# A minibinder for the SpoIIAA-like protein of Halorientalis persicus

Target sequence: MAPNQVSDAALVLPEVTVDLSIGGGKWTCGYKCHECLFATMSPEPYVESDAYAVSWDPELAAVVHEWHETPTEQAFRDGVEDVLSLIEARDARKILSDCRALDSFTADDEWLREEWVPQLVSAGVESLAVVYPEDSLAKFELDKTARTYTDLTIETMFATDVPEARAWLQARA

Starting binder sequence: NPPPPEETLTIRQPVRSKSGRPKTLIKTFRLDNGVAAFVEAREYALARGSEELFELVAEAFEEYLRRQ

Predicted starting complex, target first:
């Protein structure tokens, strides 16, 4: 498959794979590959897409949501749904939202406050760490959104880097 | 000290989001219970209704047995 234009690739699902990791070796079924695509030493991945990844971090007991690029509105909503589904599957109370790769942030502030945050509260989330974008304009835009929060049931922290966010989440009960 | 890497079975299933964007669902089963993990993986494949996934899990089980 050569999806430079992505027209036909978008209509064809990639093959299902099953990876077996034992004894320090890796075996992949599905496309007869011995590549070690994703080391089993990472957190427990849950969803991967072009725009984001969602995983479970057992050390933090947290859902980790990592953006790979600035999402369209649709990709943003897809990512939120995947985060909520993993929160429910794990009874998670903590989220790390890694926004380092964003190059702009024009989120619907009203939707975040009126839809996203209440959904997190309803799911039982207590702590949210957000890592600022590295891009200075995107960081500024996200910081404006953070300053409009006025009534947060969820304890929220905005970090300049991942280690800071992780340390803060580790300190939560 | 982190524990040694766990032995795992990982399923990656491409799907589409509600918006039609491709994404991959990933489910990891720890092999610390040996054969029991493969029963769980088979039940997962059945719940998803995927004959391809069911057969791939069966192939992974055969490979696991060969490596024991």
């Amino acid at each position: 498959m050569a999806p430079n234009q992505v027209s036909d690739a978008a209509l064809v699902l990639p093959e299902v794979t099953v990876d077996l990791s034992i004894g320090g070796g890796k075996w992949t079924c599905g496309y007869k590959c011995h590549e070690c695509l994703f080391a089993t030493m990472s957190p427990e991945p849950y969803v991967e897409s072009d725009a984001y990844a969602v995983s479970w971090d057992p050390e933090l007991a947290a859902v980790v949501h990592e953006w790979h690029e600035t999402p369209t509105e649709q990709a943003f909503r897809d990512g939120v749904e995947d985060v909520l589904s993993l929160i429910e599957a794990r009874d998670a109370r903590k989220i790390l939202s890694d926004c380092r790769a964003l190059d702009s942030f024009t989120a619907d502030d009203e939707w975040l406050r009126e839809e996203w945050v209440p959904q997190l509260v309803s799911a039982g989330v207590e702590s949210l760490a957000v890592v600022y974008p590295e891009d200075s304009l995107a960081k500024f835009e996200l910081d404006k959104t953070a300053r409009t929060y006025t009534d947060l049931t969820i304890e929220t922290m905005f970090a300049t880097d991942v280690p800071e966010a992780r340390a803060w989440l580790q300190a939560r009960a | 000290n982190p524990p040694p890497p766990e032995e795992t079975l990982t399923i990656r299933q491409p799907v589409r989001s509600k918006s039609g964007r491709p994404k991959t669902l990933i489910k990891t089963f720890r092999l610390d219970n040996g054969v029991a993990a493969f029963v769980e993986a088979r039940e997962y494949a059945l719940a998803r209704g995927s004959e391809e996934l069911f057969e791939l899990v069966a192939e992974a089980f055969e490979e696991y047995l060969r490596r024991q």

All structures and outcomes here are computed rather than measured, so every statement about binding rests on a prediction of the interface.

## The binder's strands and second helix

The predicted effect of I11G and R30P on binding is negative. Neither this variant nor the starting design can be placed reliably on the target, so contacts offer no explanation. Glycine and proline both tend to destabilize strands, where these swaps fall. The start remains the baseline.

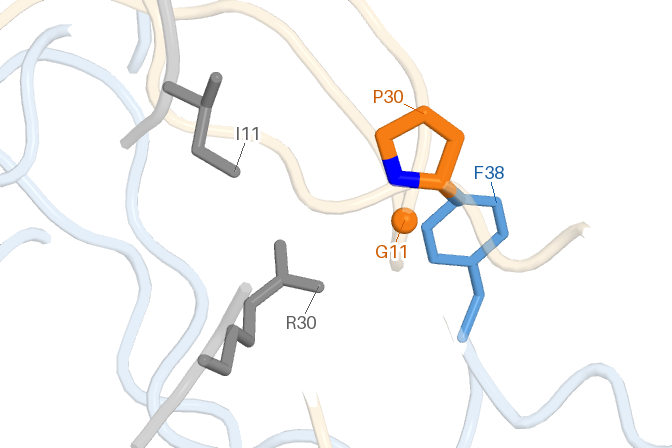
I11G and R30P near target Phe38, with the old binder laid onto the new pose, old side chains gray, new ones orange and target residues blue. Each close-up shows one of several predicted models, with close polar atoms joined by dashes; only those that persist from model to model count as bonds in the text.

After T10N and S17I in the first strand and E59M in the second helix, the binder is predicted to bind more loosely. Its placement is still uncertain, leaving no contacts to account for the decline. The swaps are dropped.

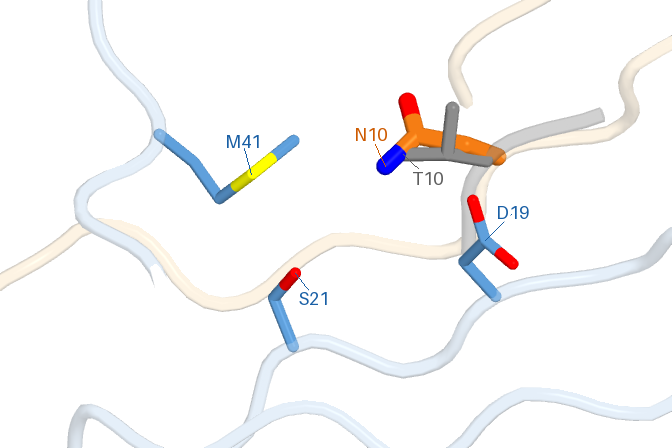
T10N with target Asp19, Ser21 and Met41.

Under T10R and L56E, predicted affinity goes up, and a defined pose emerges. In the first strand, binder Arg10 forms a backbone hydrogen bond with target Asp19 and rests against target Pro45. In the second helix, binder Glu56 lies against target Val18. Both long side chains have carbon stems suited to nonpolar neighbors, though their separate contributions are unknown. This design becomes the baseline.

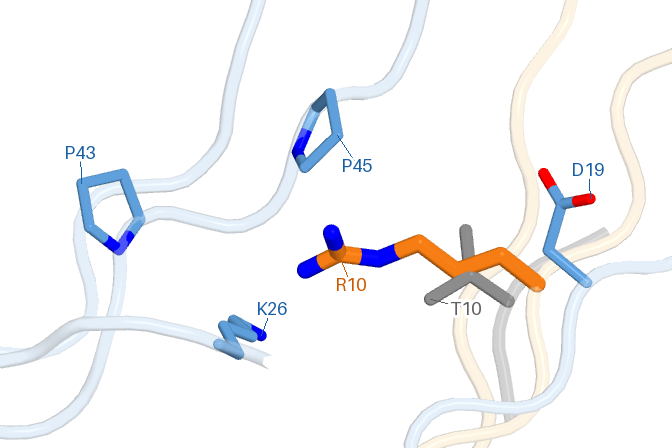
T10R with target Asp19, Lys26, Pro43 and Pro45.

Introduce E7L and Q13N in the first strand and the model gives no real shift in binding. Binder Leu7 meets target Ile22 as glutamate did, and binder Asn13, like glutamine, only grazes target Val16. Gains elsewhere at target Gly23 and Val18 may offset losses at target Asp82 and Ile22. The baseline stands.

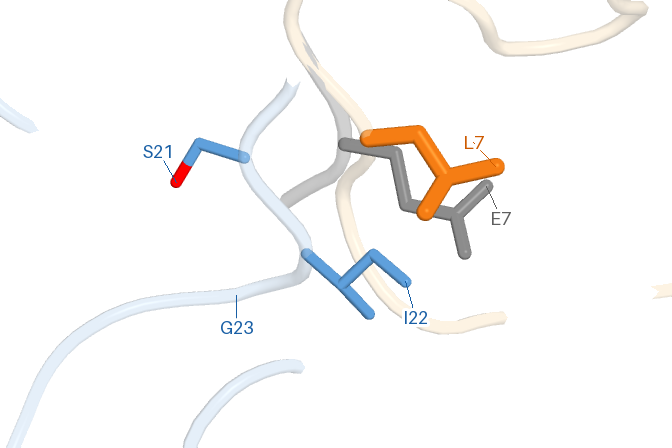
E7L with target Ser21, Ile22 and Gly23.

## The binder's loop and strand positions

The computed effect of K18I and R21Q on binding is negative. In the baseline, the binder's loop residue Lys18 forms a salt bridge with target Glu81, while its second-strand Arg21 forms one with target Asp50 and touches target Ala75. The uncharged replacements only skim the surface. Losing positive charge opposite this acidic patch is a plausible cause, and neither swap is kept.

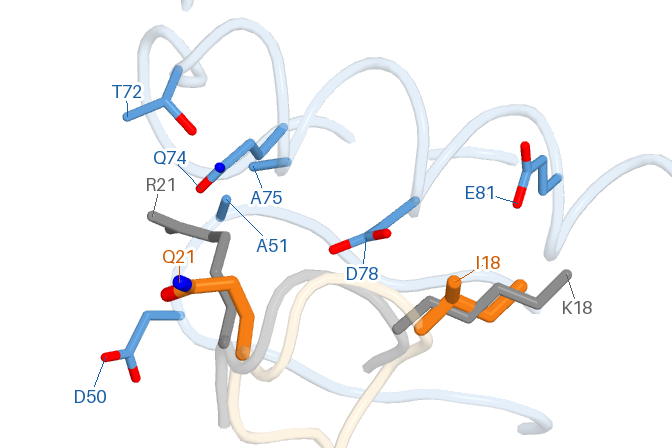
K18I and R21Q with target residues including Asp50, Ala75, Asp78 and Glu81.

After E7H and E52R, the binder is expected to bind tighter. Binder His7 keeps the contact with target Ile22, reaches target Gly23 and hydrogen-bonds to its backbone. In the second helix, binder Glu52 had no stable partner, whereas Arg52 forms a salt bridge with target Glu15. Binder Pro5 and Ile11 also settle against target Ala39 and Val18, respectively. Both swaps remove negative charge, which may suit this acidic target, and both enter the baseline.

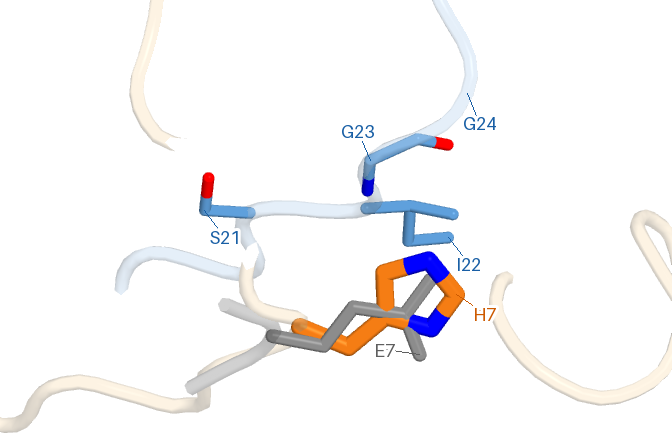
E7H with target Ser21, Ile22, Gly23 and Gly24.

Under H7D and R30P, predicted affinity drops sharply. Binder Asp7 retains the Ile22 contact and the hydrogen bond to the target's Gly23 backbone, but no longer nestles against that glycine. Binder Pro30 loses arginine's light touch on target Thr40 and Ser42, and binder Ile11 leaves target Val18. These losses look modest for such a decline, so the added acid or a proline-distorted second strand may contribute. The baseline is unchanged.

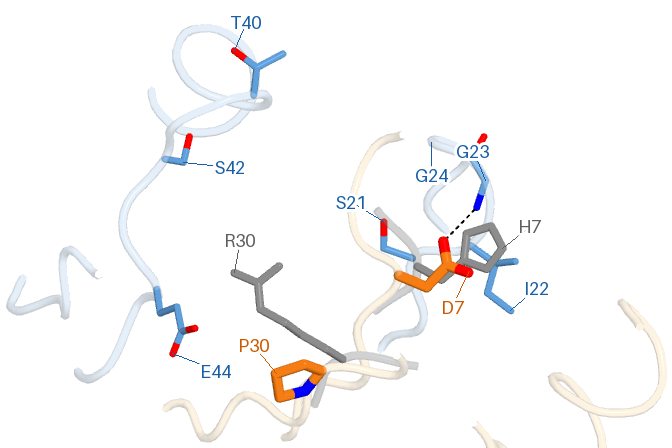
H7D and R30P with target residues including Ile22, Gly23, Thr40 and Ser42.

Introduce R10T, Q13L and R30P and the prediction is a large decline in binding. Binder Thr10 preserves the backbone bond with target Asp19 but loses target Pro45, probably because it is too short. Binder Leu13 covers target Val16 as glutamine did, and Pro30 again has no lasting partner. Contacts with target Ala39, Gly23 and Val18 also lapse. R30P is a recurring suspect, but it is never tested alone. All these swaps are discarded.

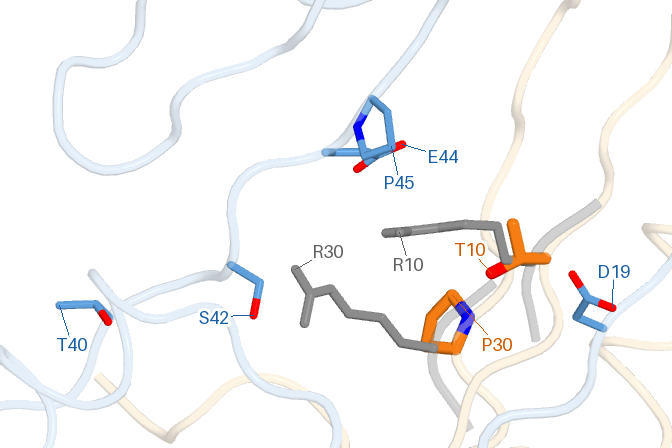
R10T and R30P with target residues including Asp19, Thr40, Ser42 and Pro45.

The modelled effect of H7Y, V15R and L25K on binding is strongly negative, and the binder no longer has a dependable pose. Its His7 had engaged target Ile22 and Gly23, while its strand residues Val15 and Leu25 only brushed the target, the former at Leu13 and the latter at Tyr46 and Val47. Charging these nonpolar positions may upset the strands, or tyrosine may be too bulky. The baseline is retained.

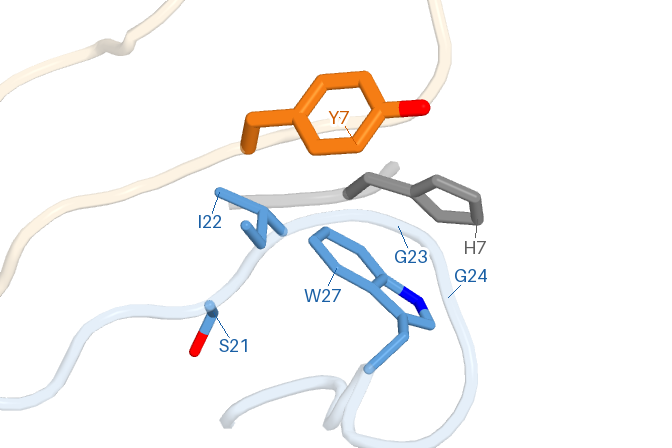
H7Y with target residues including Ile22, Gly23 and Trp27.

After P2A and I11Q, the binder is predicted to bind far more loosely, and its position again becomes uncertain. Binder Pro2, in the N-terminal loop, had no persistent contact, but binder Ile11 sat against target Val18. Putting a polar amide in that hydrophobic pairing is the likelier cause, although the swaps are not separated. Neither is carried forward.

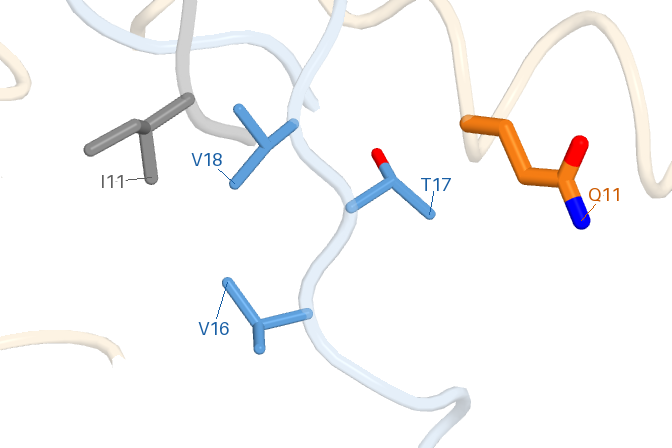
I11Q with target Val16, Thr17 and Val18, the variant laid onto the earlier design's pose.

## The binder's loop, strands and helices

Under S19H and K27R, computed affinity goes up. In the loop, binder His19 keeps serine's contact with target Gln74 and hydrogen bond to target Asp78, and its larger ring also leans on Asp78. In the second strand, binder Lys27 had no stable partner, whereas Arg27 lies along target Tyr46 and hydrogen-bonds to both its backbone and side chain. Elsewhere, binder Lys18 regains its salt bridge with target Glu81, while binder Arg12 loses one with target Asp19. Both swaps join the baseline.

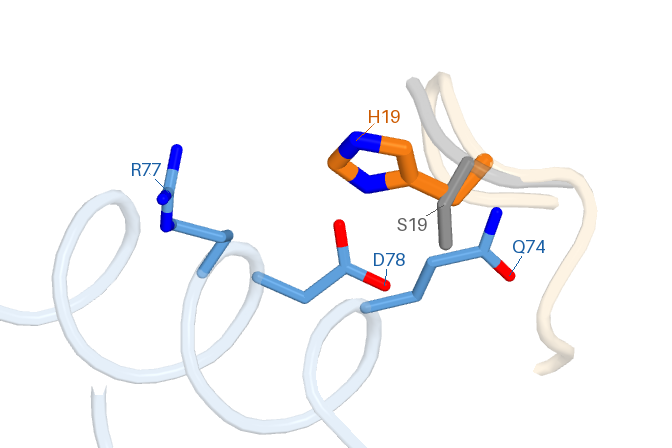
S19H with target Gln74, Arg77 and Asp78.

Introduce V35P and E43L and the expected result is a steep decline in binding. Both sit in the first helix, with no sustained target contact before or after. Even so, binder Phe38 loses target Leu20, and binder Asn1 loses its hydrogen bond to target Glu48. The effect is presumably indirect, perhaps through proline disturbing the helix that carries Phe38. The baseline stays.

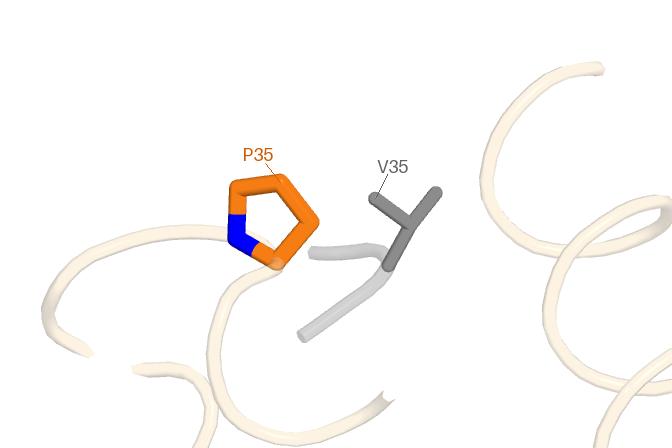
V35P, with no target residue close enough to be drawn.

The predicted effect of R27E and F38Y on binding is strongly negative. Binder Glu27 loses all of arginine's interactions with target Tyr46, consistent with a shorter side chain that lacks its hydrogen-bond donors. Binder Tyr38 gives up target Leu20, possibly because its hydroxyl fits poorly in a nonpolar site. Binder His7 also loses its backbone bond with target Ser21. New salt bridges to target Asp78 and Glu44 apparently do not compensate, and the swaps are rejected.

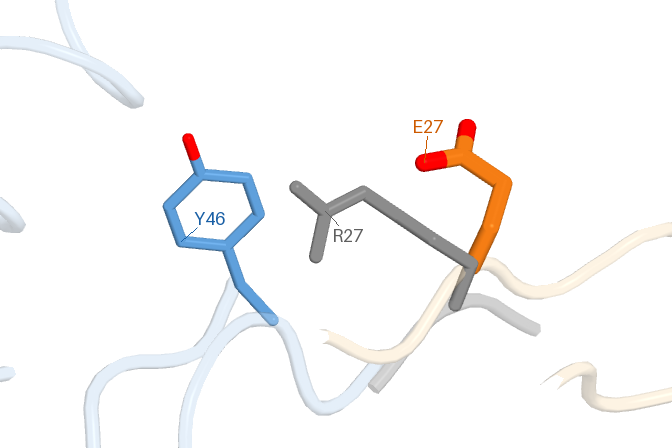
R27E with target Tyr46.

After L9A, S17P and H19D, the binder is expected to bind much more loosely, and its pose shifts. Binder Ala9 hardly reaches target Val18 and Leu20, which leucine covered. Binder Pro17 and Asp19 both lose the hydrogen bonds and close contact their predecessors made with target Asp78. Proline has no donor to offer, and aspartate would be expected to repel that acid. Any of these could contribute, and the baseline is kept.

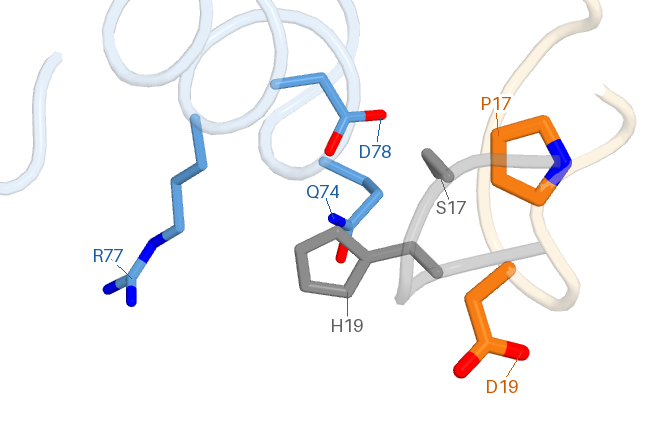
S17P and H19D with target Gln74, Arg77 and Asp78.

Under I11V, D32E and F61N, predicted affinity goes up. Binder Val11, still branched and nonpolar, maintains the contact with target Val18. Binder positions 32, in a loop, and 61, in the second helix, have no regular target contact before or after. Binder Arg30 gains a salt bridge with target Glu44 as binder Thr28 withdraws from it, but the contacts do not clearly explain the improvement. All three swaps are adopted.

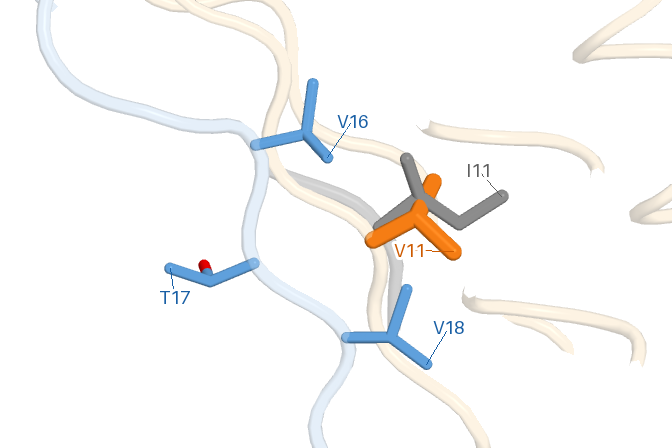
I11V with target Val16, Thr17 and Val18.

## The assembled interface

The best design carries E7H, T10R, I11V, S19H, K27R, D32E, E52R, L56E and F61N. It has a well-defined modelled interface and is predicted to bind far better than the start.

Final binder sequence: NPPPPEHTLRVRQPVRSKHGRPKTLIRTFRLENGVAAFVEAREYALARGSERLFEEVAEANEEYLRRQ

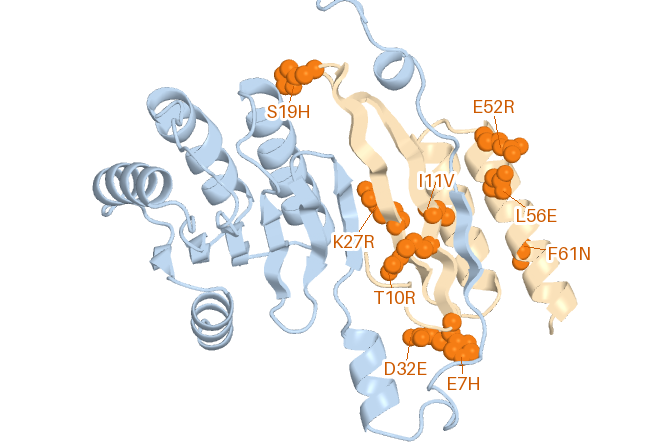
The whole final complex, with the target pale blue, the binder pale orange and side chains that differ from the start shown as orange spheres.

The predictions favor a binder whose strands pair with the target's through backbone hydrogen bonds: binder positions 7, 8, 10 and 12 along target Thr17 to Ser21, and positions 24 and 26 along target Tyr46 to Glu48. They also favor nonpolar cover for target Val18 and Leu20, supplied by binder Leu9, Val11 and Phe38, with the second helix extending it from target Val16 to Ile22.

At the acidic surfaces, the favored side chains are positive charges and hydrogen-bond donors. Binder Lys18, Arg21, Lys23 and Arg30 pair with target Glu81, Asp50, Asp82 and Glu44, respectively, while binder Ser17 and His19 engage target Asp78. Long arginines at binder positions 10 and 27 suit target Pro45 and Tyr46.

Since the swaps always come in groups, the cautions are tentative. The predictions argue against proline at binder positions 17, 30 and 35, acids at 7, 19 and 27, loss of charge at 18 and 21, added charge at 15 and 25, and tiny or polar side chains at 9, 11 and 38.